Designing a minibinder against glycine oxidase ThiO, one change at a time

An isoleucine on a helix sits at the middle of this binding site, a greasy spot in otherwise mixed surroundings. Threonine and alanine are its neighbors on the helix, arginines lie further along, and a strand nearby offers a glutamate, another isoleucine and a threonine. The target is glycine oxidase ThiO from an unclassified member of the Acidobacteriota, and the chain used here may be only one domain of it. The binder is a small designed protein of 77 residues. The structures and the rankings below come from computation, not from binding experiments.

Target sequence: MHDVIVAGGGVIGLAVARELAGRGRSVLVIDSGASGAAASASSAAAGMLSPLSEAGESNPFFQLCMASLRIYRTWTDHLREESGIDPEYACPGLLYLASSAAAAAALQRRRDWQRDAGFAVEWAPPAEVRRIEPLLTLPAAGALLMRDEHHVTPRRLLSALRTSCIARNVEIQTGFRVHEILVSGNRVEGVRAGSERILGGAVVVSSGAWSSEIAGLQPRIPVYPRKGQILSLAAPGRSFRRMIRWEHAYFVPRKDGVLIVGATDEDAGFDASLTPAGVGGLLAAAQQISSHTAAFPILEMWTGFRPATPDGLPLIGRAELEQLFYATGHYRNGILLAPITASIVADLMEGREPEVPLGPYSPFRFQ
Starting binder sequence: MARVIQAIVDELEDRFDVEVNSVQNDRGDAVISLGPDDGLAAYRLNARGEIVLRAIERGNELARDFEDALEDALRRR

The central isoleucine is the target's I166. In the starting model, the binder's R44, L53 and A55 all pack against it, while V31 and A42 cover the target's T163 beside it. At one edge, the binder's E19 forms a salt bridge with the target's R156, and N21 and V23 reach the loop and helix end around I85, S83 and E82. P36 and L40 lie over R155, R156, S159 and R162. At the other edge, the backbone of I56 hydrogen-bonds to T174, and R58 packs on G175. Each round alters the parent sequence, meaning the best design so far, and a change is kept only if the new design ranks above it.

The first round makes the change A to N at position 42, on the binder's third strand, where the small alanine packs on the target's T163. The new design ranks far lower than the parent sequence, which stays as it was. The model no longer settles on a convincing way to dock the binder. A likely reason is that asparagine puts a polar group where a small, nonpolar one had been.

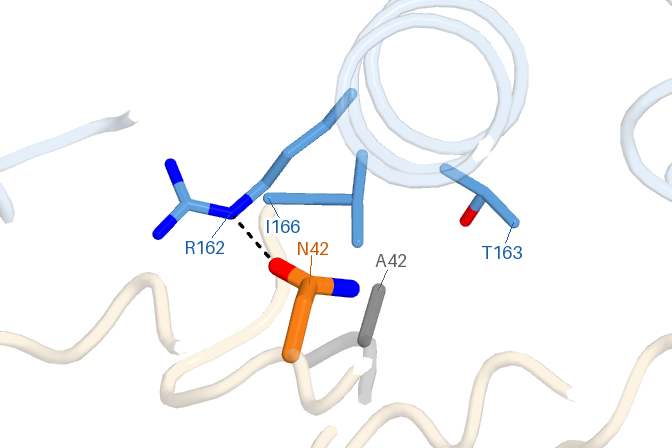
A to N at position 42, with the old side chain in gray, the new one in orange and the target's R162, T163 and I166 in blue. These views use one predicted model apiece and draw its polar contacts as dashes; the discussion ignores those that don't recur across predictions.

Next comes L to I at position 53, on the fourth strand. The leucine packs on the target's I166, N169 and E171. In silico, the isoleucine version underperforms by a wide margin, so the parent sequence is unchanged. Again the docked arrangement is lost. Both side chains are nonpolar and equal in size, so the contacts offer no clear explanation.

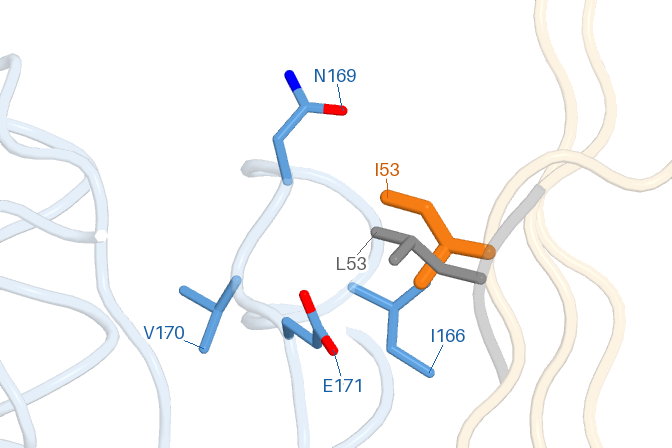
L to I at position 53, shown with the target's I166, N169, V170 and E171.

Position 42 returns with A to H, again replacing the alanine that packs on T163. This design is much less likely to bind, by the model, and the parent sequence stands. No reliable placement on the target emerges. Histidine is both larger and more polar than alanine, and either property may be poorly suited to this spot.

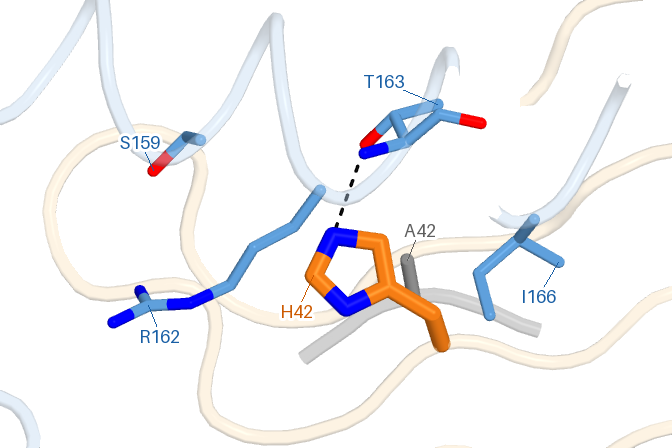
A to H at position 42, shown with the target's S159, R162, T163 and I166.

Two changes arrive together in the following round: L to F at position 40 and R to I at position 58, both in loops. L40 packs on the target's S159 and R162, and R58 on G175. The pair outperforms the parent sequence in silico and becomes the new parent. F40 now packs on R162, and I58 on T174, while P36 loses its contact with R155. The aromatic ring next to an arginine and the nonpolar side chain near T174 may both help, but the round cannot say which change matters.

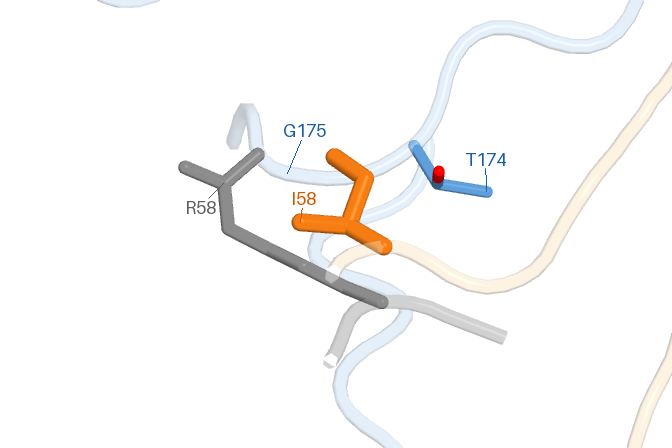
R to I at position 58, shown with the target's T174 and G175.

With those two changes in place, L to H is tried at position 53, where leucine still packs on I166, N169 and E171. The result ranks far below the parent sequence, which is retained. H53 finds no lasting contact on the target, and R44 loses its packing on A167, though I58 gains G175. Swapping a nonpolar side chain for a polar one beside I166 is a plausible cause.

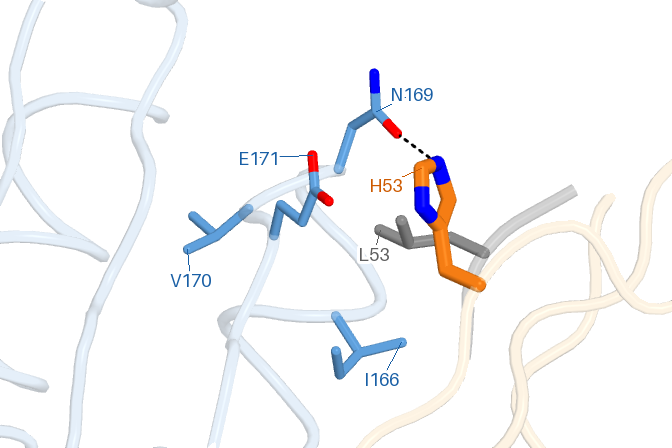
L to H at position 53, shown with the target's I166, N169, V170 and E171.

One residue along the same strand, R to F at position 54 replaces an arginine that makes only marginal contact with I166. The phenylalanine design is expected to be a weaker binder, and the parent sequence carries on. F54 makes no dependable contact of its own, and I58 loses T174. The change removes a positive charge and adds a bulky nonpolar ring that gains nothing visible on the target.

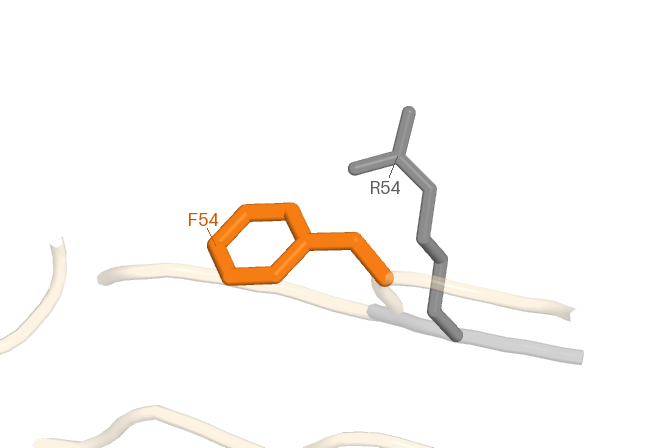
R to F at position 54, with no target residue close enough to be drawn.

On the first strand, V to L at position 23 enlarges a side chain that packs on the target's E82 and S83. It ranks lower than the parent sequence and is not kept. L23 touches the same two residues, so the contacts do not account for the drop.

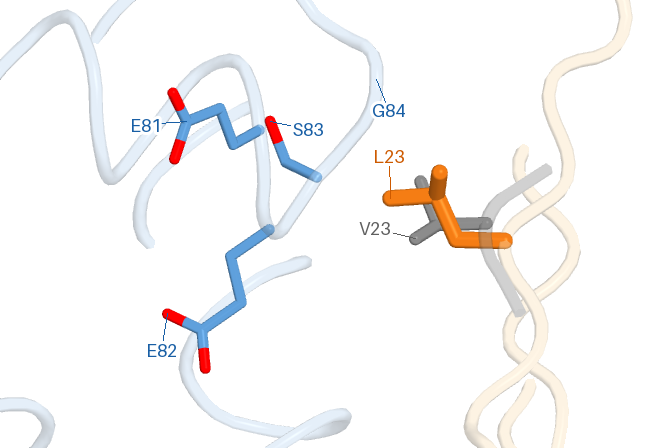
V to L at position 23, shown with the target's E81, E82, S83 and G84.

The change E to F at position 19 affects a loop residue near the target's R156. That glutamate forms a salt bridge in the starting model, but only grazes the arginine in the current parent. The phenylalanine version is less likely to bind, by the model, and is dropped. F19 has no stable contact, even though N21's side chain gains a hydrogen bond to the backbone of S83. Losing a negative charge near a positive one probably counts against it.

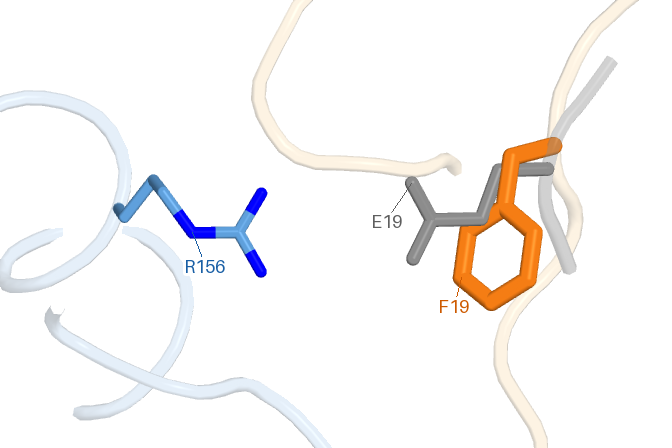
E to F at position 19, shown with the target's R156.

Position 42 comes up once more, this time with A to V. In the current parent, the alanine packs on I166. The valine design ranks higher and becomes the new parent sequence. V42 packs on both T163 and I166. Elsewhere, N25 now packs on A167 and its side chain hydrogen-bonds to that residue's backbone, while R44 loses A167. Valine adds nonpolar surface without adding polarity, which plausibly suits I166 better than asparagine or histidine would.

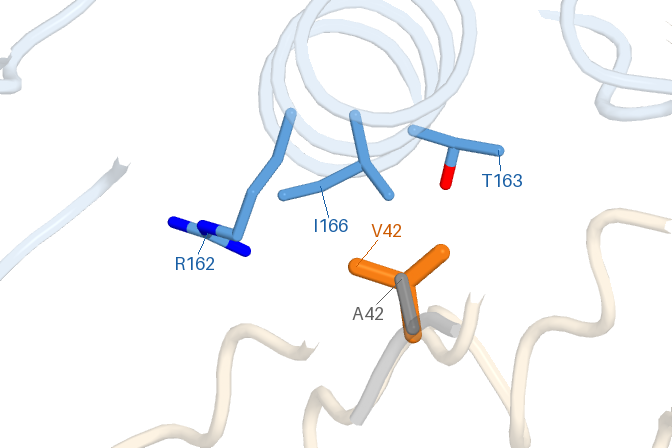
A to V at position 42, shown with the target's R162, T163 and I166.

Now L to H at position 53 is tested again, in a parent that differs from the earlier one only by V42. The leucine packs on I166 and N169. This time the histidine design is expected to be a stronger binder than its parent, and it is carried forward. H53 packs on I166, E171 and I172, and its side chain hydrogen-bonds to the backbone of I172. V31 gains I166, S33 gains a hydrogen bond to T163, and F40 exchanges S159 for T174. V42 keeps I166 but loses T163, and A55 loses I166. Histidine can both pack and hydrogen-bond, which may explain the gain, but why it needs this parent is not clear from the contacts.

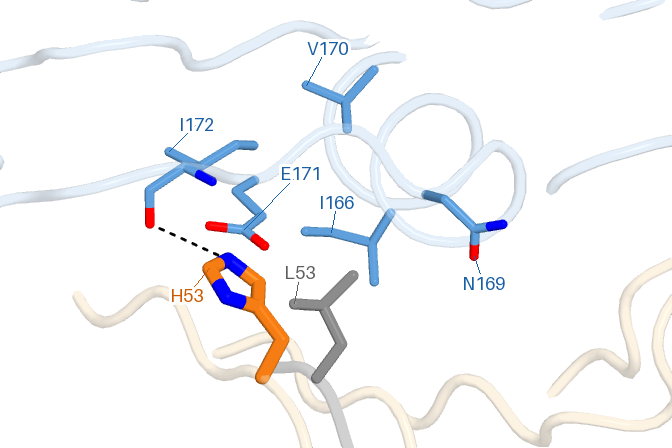
L to H at position 53, shown with the target's I166, N169, V170, E171 and I172.

The loop change P to V at position 36 replaces a proline that packs on the target's R155, R156 and S159. The valine design underperforms its parent in silico, so the proline stays. V36 holds none of those contacts. The disturbance reaches the far edge, where I58 loses G33, and E57 shifts from S35 to G33 and A34, ending near the target's D31, a like charge. Proline is the more rigid residue, and that stiffness may help to hold the loop in place.

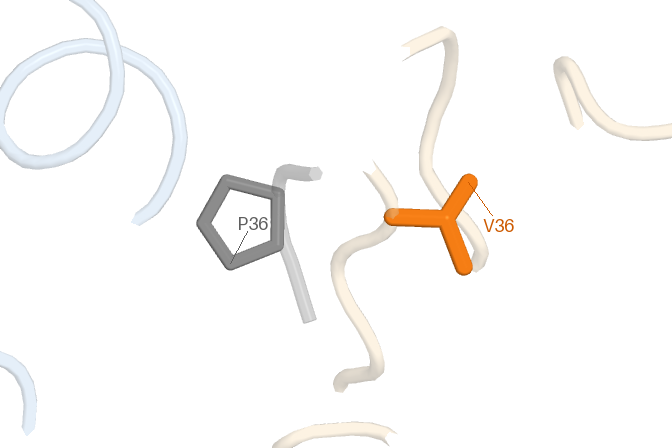
P to V at position 36, with the old binder laid onto the new pose and no target residue close enough to be drawn.

At position 58, I to Q replaces a side chain that packs on G33, T174 and G175, in a residue whose backbone also hydrogen-bonds with the backbone of G33. The two designs rank about level, and the parent sequence is kept. Q58 retains the backbone bond and the packing on G33 and G175, and hydrogen-bonds to T174 instead of packing on it. One kind of contact seems to stand in for the other.

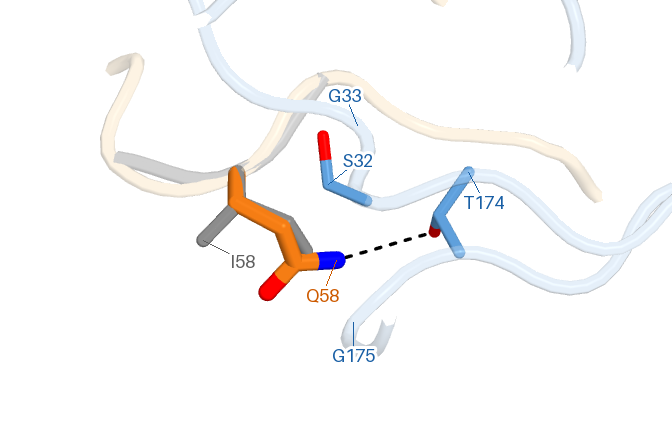
I to Q at position 58, shown with the target's S32, G33, T174 and G175.

R to Y at position 27 changes a loop residue that only brushes the target's N169. The model sees no real difference, and the arginine remains. Y27 does pack on N169, but that extra contact brings no predicted benefit.

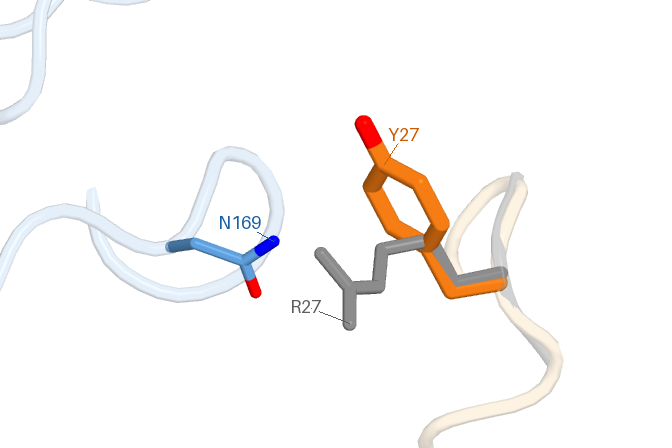
R to Y at position 27, shown with the target's N169.

On the second strand, L to Y at position 34 replaces a leucine in slight contact with S159. The tyrosine design ranks lower, and the parent sequence stays. Y34 makes no firm contact, P36 loses S159 and F40 loses T174. The larger, more polar side chain may disturb its neighbors.

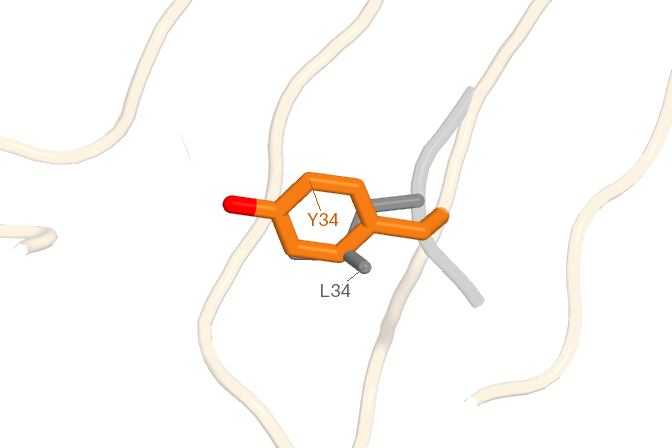
L to Y at position 34, with no target residue close enough to be drawn.

The best design overall is therefore the one with F40, V42, H53 and I58, and it ranks far above the starting binder.

Final binder sequence: MARVIQAIVDELEDRFDVEVNSVQNDRGDAVISLGPDDGFAVYRLNARGEIVHRAIEIGNELARDFEDALEDALRRR

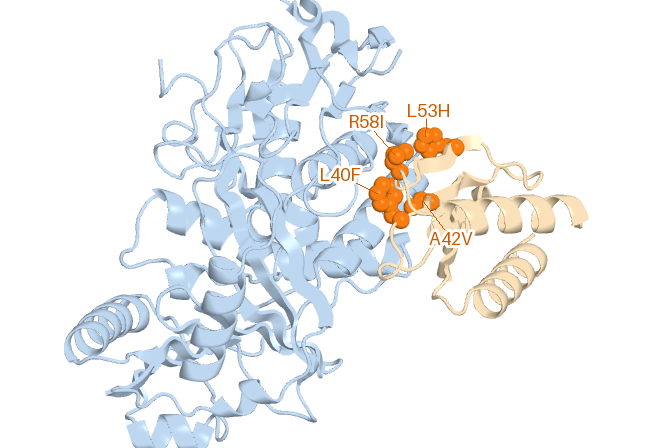
The whole final complex, with the target in pale blue, the binder in pale orange and the side chains that differ from the start as orange spheres.

The predictions favor a binder that covers I166 from several sides. Position 42 wants a compact nonpolar side chain: valine does better than alanine, while asparagine and histidine fare badly in the alanine's place. Position 53 wants histidine, but only once V42 is present; before that, leucine is preferred to both histidine and isoleucine. Around the arginines, keep the negative charge at position 19 and the proline at 36. F40 packs on R162 and T174 in the final model, but it arrived together with I58, so its own value is unproven. Position 58 accepts isoleucine or glutamine about equally, and position 27 tolerates arginine or tyrosine. Keep valine at 23, leucine at 34 and arginine at 54, where the larger or aromatic replacements tried rank lower. The final model also relies on N25, V31, S33, R44 and I56, none of which was varied. Above all, avoid polar replacements for the alanine at 42, and don't assume that an added contact means a better binder.